# Side-chain swaps in a minibinder for 6-carboxy-5,6,7,8-tetrahydropterin synthase

The target was 6-carboxy-5,6,7,8-tetrahydropterin synthase from Clostridia: MKIGKVGISKVFTFDSAHHLNDYQGKCKNIHGHTYKLEVTLKGIPDKKGFVIDFHDLDDIIENQVLSKIDHKYLNELFDFNPTCEMLGLWLWDEILKKISDLDLSLEKLVLWETPTSYITIDKKDME

The starting design was a 63-residue minibinder: QKIIEAKTPEEALDLAKKYAKELGADKLEKLDGSEGNSIMFLVKNYIFYVTKKKPRLVIYPLR

A model of the two together, with the target as the first chain:
Amino acid sequence: MKIGKVGISKVFTFDSAHHLNDYQGKCKNIHGHTYKLEVTLKGIPDKKGFVIDFHDLDDIIENQVLSKIDHKYLNELFDFNPTCEMLGLWLWDEILKKISDLDLSLEKLVLWETPTSYITIDKKDME
Amino acid sequence: QKIIEAKTPEEALDLAKKYAKELGADKLEKLDGSEGNSIMFLVKNYIFYVTKKKPRLVIYPLR
């Protein structure tokens, strides 16, 4: 059997609030979303057949990245306007940092702001 | 922020009503947004997240 690179994907959710207008009035226009995040990594399966154990992936994404934004007010966390696009770029950078010691590549990120609206980031566009 | 565990989503909502009343709010103002894992409220200077899968009340203070 020829062993090559395999892409793996997993979906996560988190809840955050934000506002997006330039007006800095308190509490007006605050929105809440349940975001859905799909992460795609690629690597060569190890001797046991794993690209990464899904439990290890869960720990990285949920406990080390999403914990920083889940049940938070994003505008207090970030200097940028926390649109879906900008939050997606931040997530890309955070995930990339957390997997930097692993022999894996971050290939794709999909972030859904609503059940019907999403953004996509591909590795080729971040190079 | 403060996290209060609950046994059911209904209990988490009851806790939200209790804490909102203690803060002097007459009712829970639901935030605009999509449906999802949490119901989100604005209560005075706080955001309340009432979660369903792991029932809890999360109280996030606004600056």

The target site combined strand residues (T13, D15 to A17, H31 to T34), loop residues (I30, D70 to Y73) and E76 on a helix. The binder faced it with three strands and their neighbouring loops. All structures and binding changes described here were computed by a prediction model, and none was measured.

## G36L and S38K

G36L with S38K gave a far worse predicted binder. The binder's loop residue G36 had grazed target T34, while its strand residue S38 had hydrogen-bonded to target D15. Lysine might have paired with that aspartate, but the variant could not be placed reliably, perhaps because the larger side chains lacked room.

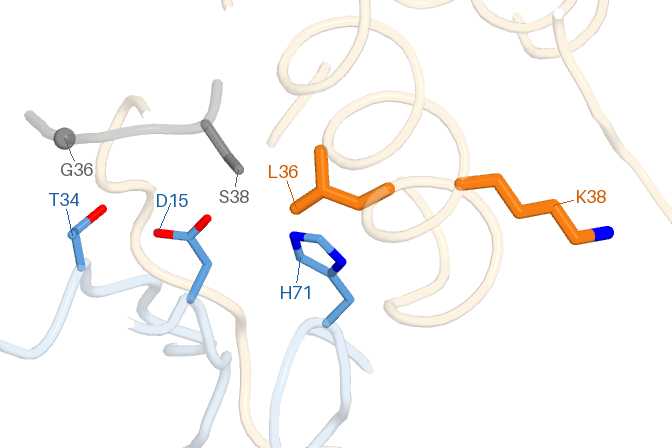
S38K and G36L laid onto the earlier design's pose, with old side chains gray, new ones orange, and target D15, T34 and H71 blue. Throughout, dashed lines are the polar contacts of just the one model drawn; only those that persist from model to model count as bonds in the text.

## Y49F and Y60H

Computed against the best design so far, still the starting sequence, Y49F with Y60H was negative for binding. On the binder's strands, F49 kept a ring against target D15 and H71 but lost the hydroxyl that had bonded to the target backbone at A17 and K72. Binder H60 kept the hydrogen bond to target E76 but no longer rested against Y73. Either loss could have mattered.

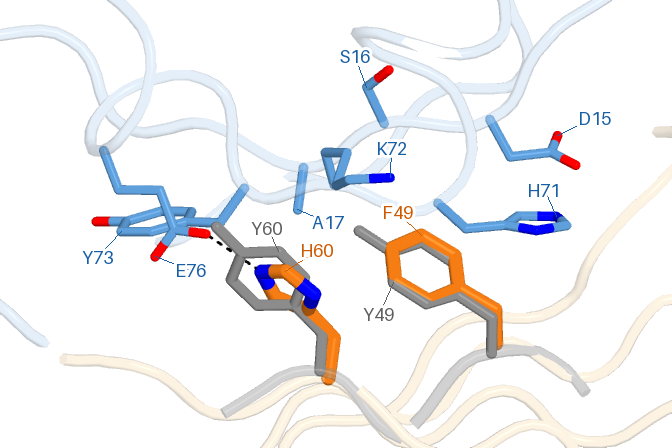
Y49F and Y60H with target D15, A17, H71, K72, Y73 and E76.

## S38R, L42G and T51L

The binder was changed by S38R, L42G and T51L, and severe impairment of predicted binding followed. These strand positions had contacted target D15, C27 and H71, respectively. No dependable complex emerged, leaving crowding by arginine or leucine, or a strand loosened by glycine, as possible causes.

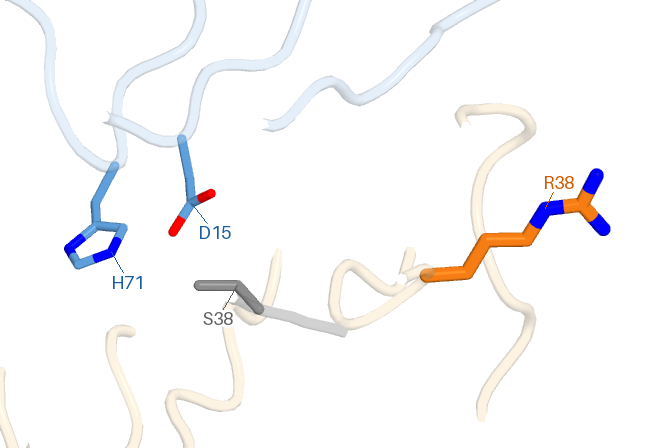
S38R laid onto the earlier design's pose, with target D15 and H71.

## I47A and L62V

I47A with L62V made a worse binder in the model. The binder's strand residue I47 had leaned on target Y73, a contact alanine did not maintain. Its loop residue V62 still reached target I30 and Y73, but neighbouring R63 stopped packing against target E76. Thinner nonpolar cover over the target's tyrosine plausibly contributed.

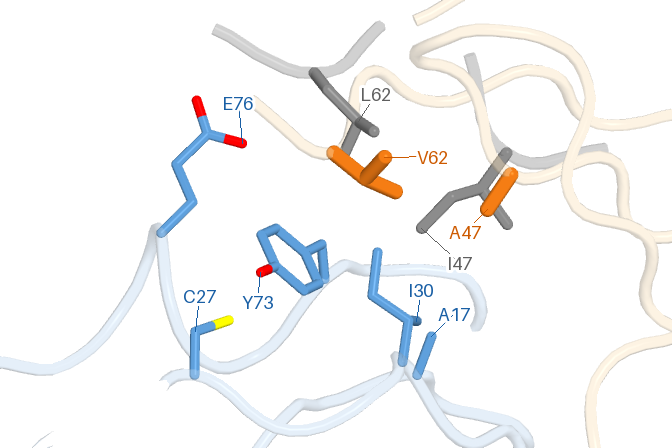
I47A and L62V with target I30, Y73 and E76.

## N37D and M40K

Compared with the best design so far, N37D with M40K was computed to be negative for binding. The binder's loop residue N37 had hydrogen-bonded to target T13, and its strand residue M40 had lain across target D15, G32 and H33. The new arrangement was uncertain, but charges at these positions may have been costly to strip of water.

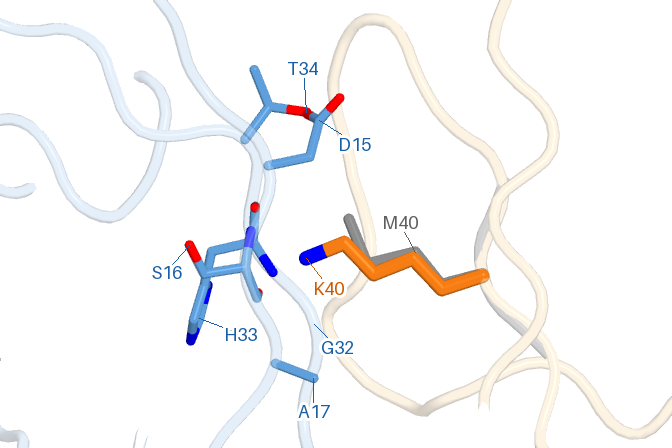
M40K laid onto the earlier design's pose, with target D15, G32 and H33.

## G36K, S38N and V58P

The swaps G36K, S38N and V58P brought a large impairment in modelled binding, with no trustworthy pose. The original residues had met target T34, D15 and H71, respectively. Proline lacks a backbone amide hydrogen and may have disrupted the binder's fourth strand, although added bulk at positions 36 and 38 was again a possible cause.

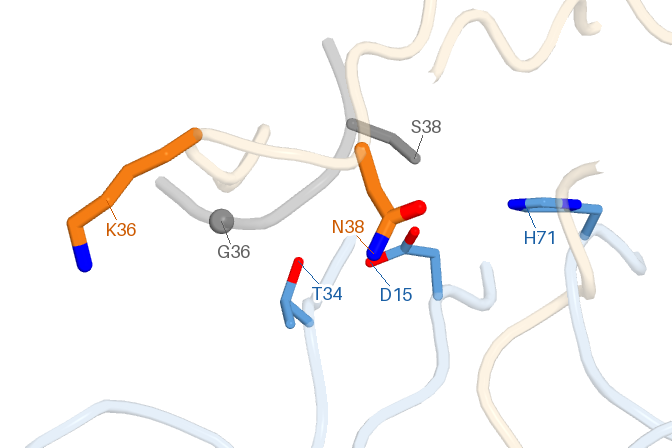
S38N and G36K laid onto the earlier design's pose, with target D15, T34 and H71.

## L42D, V58I and Y60F

L42D, V58I and Y60F yielded a much poorer predicted binder. These strand swaps put a charge where leucine had touched target C27, enlarged the side chain beside target H71, and removed the hydroxyl that had bonded to target E76. Without a reliable structure or single swaps, their effects could not be separated.

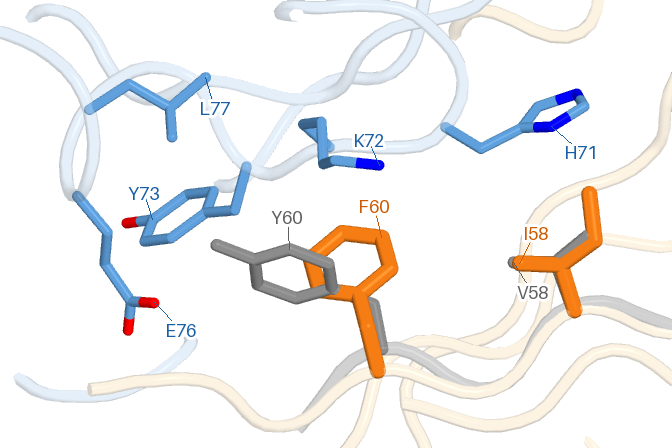
Y60F and V58I laid onto the earlier design's pose, with target H71, K72, Y73 and E76.

## E35T, V58H and Y60N

Against the best design so far, the computed outcome of E35T, V58H and Y60N was negative. The binder's loop residue E35 had only brushed target T34 and P115, whereas its V58 and Y60 had covered target H71 to Y73. More polar replacements may have suited that surface less well, though their placement remained uncertain.

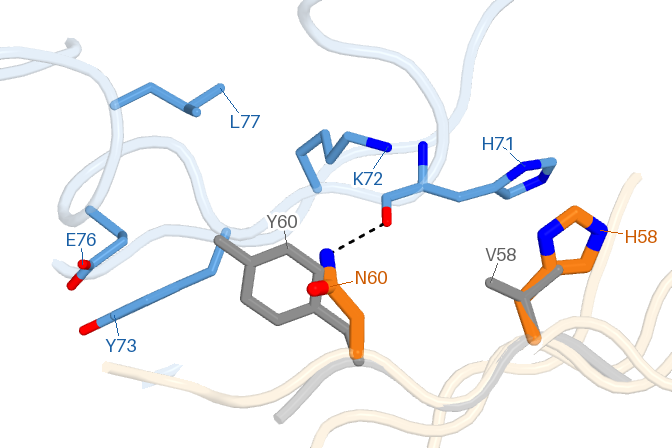
Y60N and V58H with target H71, K72, Y73 and E76.

## L31I, D32E and M40Q

The binder received L31I, D32E and M40Q, and predicted binding was impaired. In its loop, L31 had touched target I30, and D32 had shared a backbone hydrogen bond with target G32. No convincing pose was found. Altered branching at binder position 31, or a polar amide in place of methionine, could have disturbed the fit.

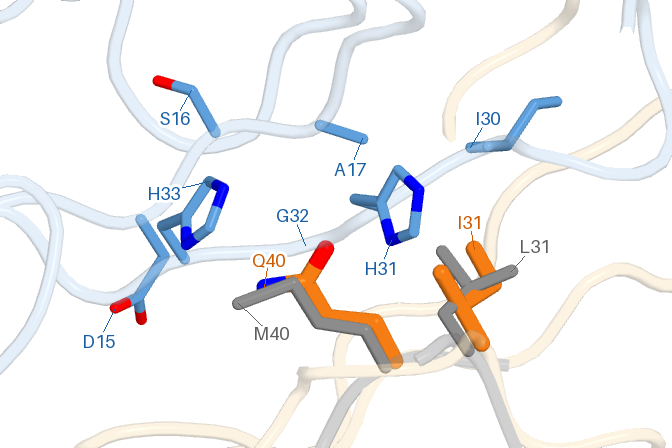
M40Q and L31I with target D15, I30, G32 and H33.

## S34L and E35L

S34L with E35L produced a weaker predicted binder. Both loop positions had made only glancing contact. Binder L34 now rested on target P115 instead of skimming G32 to T34, and binder L35 merely grazed target T34. The contacts did not clearly explain the decline.

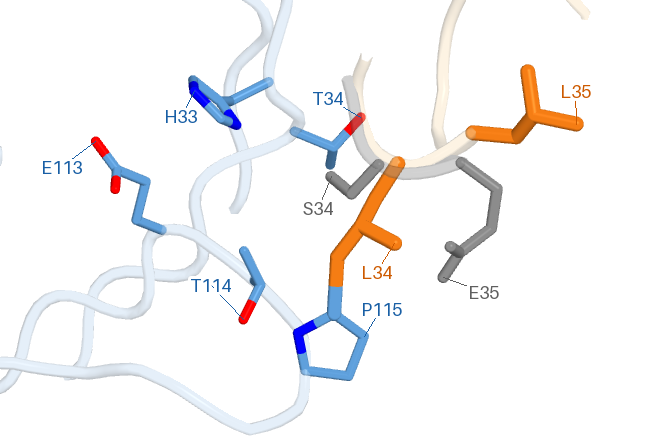
S34L and E35L with target H33, T34 and P115.

## I47L and Y49T

Computed against the best design so far, I47L with Y49T was unfavorable for binding. Both lay on the binder's third strand, where I47 had met target Y73 and Y49 had spanned target D15 and H71. The pose became uncertain. Threonine was probably too short to replace the ring, though leucine's different shape may also have counted.

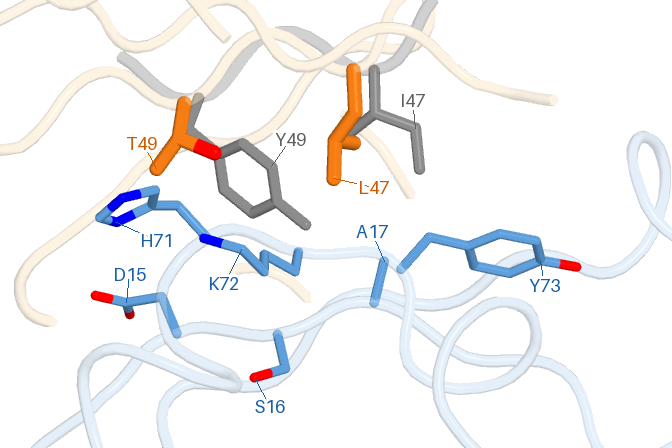
Y49T and I47L with target D15, H71 and Y73.

## D32P and R56M

The binder was changed by D32P and R56M, and enhancement of predicted binding followed. Its loop residue P32 kept the backbone bond to target G32 and added packing against target H31. Nearby, binder S34 gained hydrogen bonds to target H33 and T34, although binder S38 lost its packing against target D15. On the binder's fourth strand, M56 lightly touched target H71, where arginine had made no lasting contact.

Proline may have steadied the loop in a suitable shape, but neither swap was tested alone. Both were carried forward in the new best design so far.

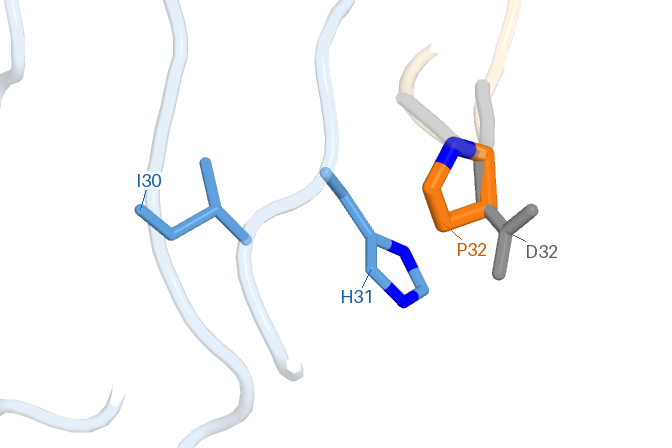
D32P with target I30 and H31.

## N37D and R63Q

N37D with R63Q, made on that new background, gave a worse predicted binder. Binder D37 lost the hydrogen bond to target T13 and brought a negative charge close to target D15. At the binder's end, Q63 still touched target E76 but could not form arginine's salt bridge. Both swaps plausibly worsened the electrostatics, and the recently gained bonds of binder S34 also disappeared.

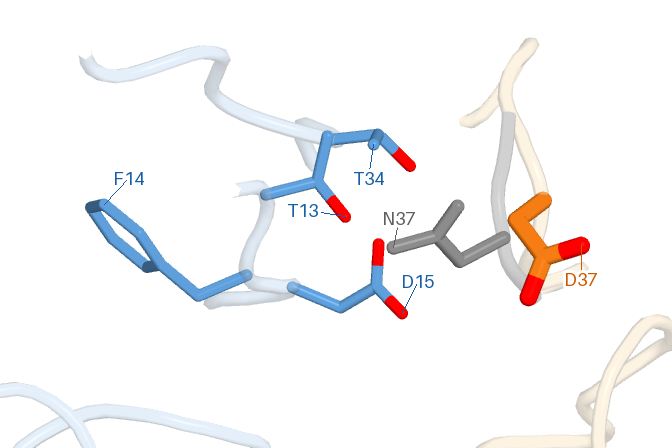
N37D with target T13, D15 and T34.

## Q1Y and N37G

Relative to the best design so far, Q1Y with N37G had a negative computed effect on binding. The binder's terminal Y1 kept a hydrogen bond to target K72 and added packing there. Binder G37, however, gave up the bonds to target T13 and T34, and binder S34 again lost its bonds to target H33 and T34. This repetition suggested that asparagine helped organize the loop.

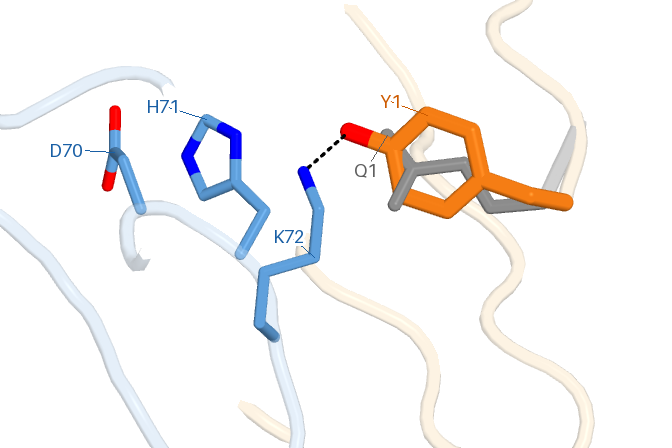
Q1Y with target D70, H71 and K72.

## Y49L and R63H

Y49L and R63H were introduced, and predicted binding fell sharply. Leucine removed the binder's aromatic ring beside target D15 and H71, while histidine, usually neutral, was a poor substitute for the arginine paired with target E76. No credible pose was available to distinguish these explanations.

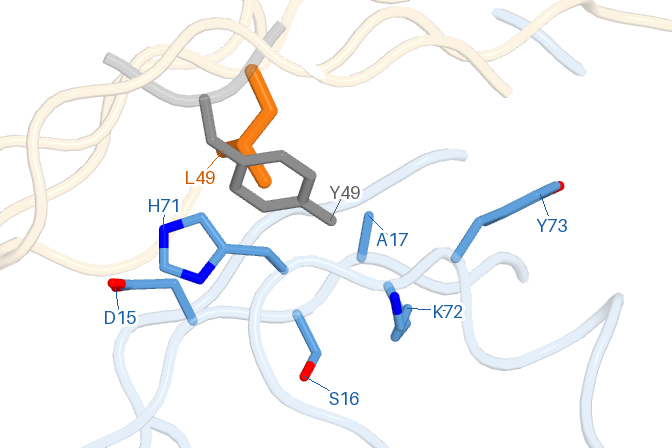
Y49L with target D15, A17, H71 and K72.

## F41Y, Y49F and T51D

F41Y, Y49F and T51D made a better predicted binder, and all three strand swaps were kept. Binder D51 hydrogen-bonded to target H71, where threonine had only packed, despite lying near the like charge of target D15. Binder F49 lost tyrosine's bonds to the target backbone but nestled against target D15, S16, H71 and K72. Binder M56 settled onto target H71, and binder S38 regained its packing against target D15. Binder Y41 had no steady partner on the target.

Y49F had earlier appeared in a poorer variant, so its effect may have depended on the accompanying swaps or been outweighed by them.

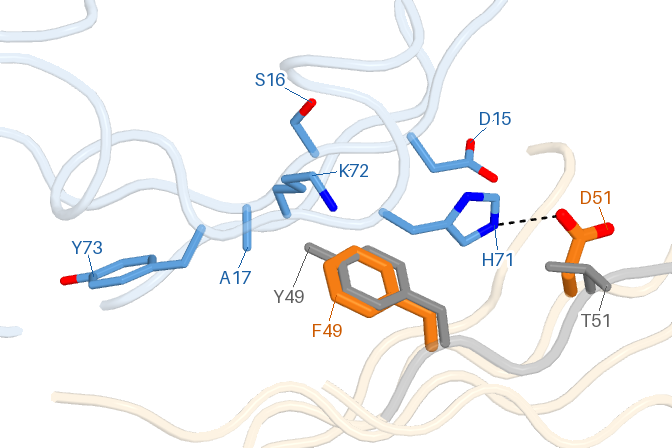
Y49F and T51D with target D15, S16, H71 and K72.

## The resulting design

The best design overall carried D32P, F41Y, Y49F, T51D and R56M. It was predicted to bind far better than the start, through a confidently modelled interface that included a salt bridge from binder K54 to target D70.

Its sequence was: QKIIEAKTPEEALDLAKKYAKELGADKLEKLPGSEGNSIMYLVKNYIFFVDKKKPMLVIYPLR

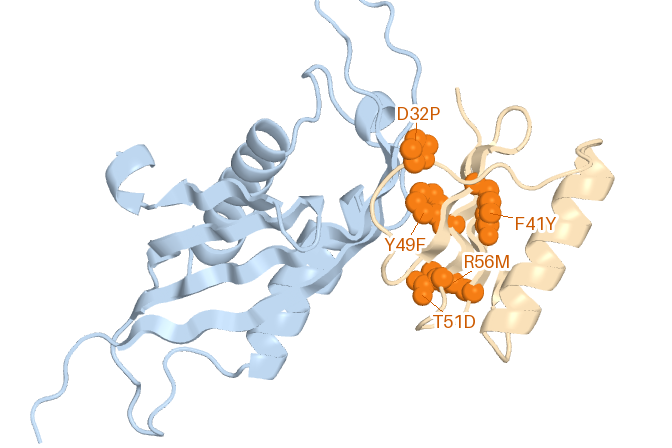
The whole final complex, with the target pale blue, the binder pale orange, and side chains that differ from the start as orange spheres.

## What the target wanted from a binder

Because swaps always came in groups, the preferences at individual positions remained inferences. The predictions favored an aromatic ring at binder position 49, spanning target D15 and H71. They favored surrounding that histidine with a hydrogen-bond acceptor, binder D51, and nonpolar side chains, binder M56 and V58. Target Y73 was best covered by binder I47, L62 and Y60, whose hydroxyl also reached target E76.

Along the target's strands, the predictions favored backbone pairing from the binder loop carrying P32 and S34, together with a neutral amide at binder position 37, a small hydroxyl-bearing side chain at 38 and methionine at 40. They disfavored combinations that enlarged binder positions 36 and 38, put an acid or glycine at 37, made 40 polar, trimmed the packing around target Y73, or removed the ring at binder position 49.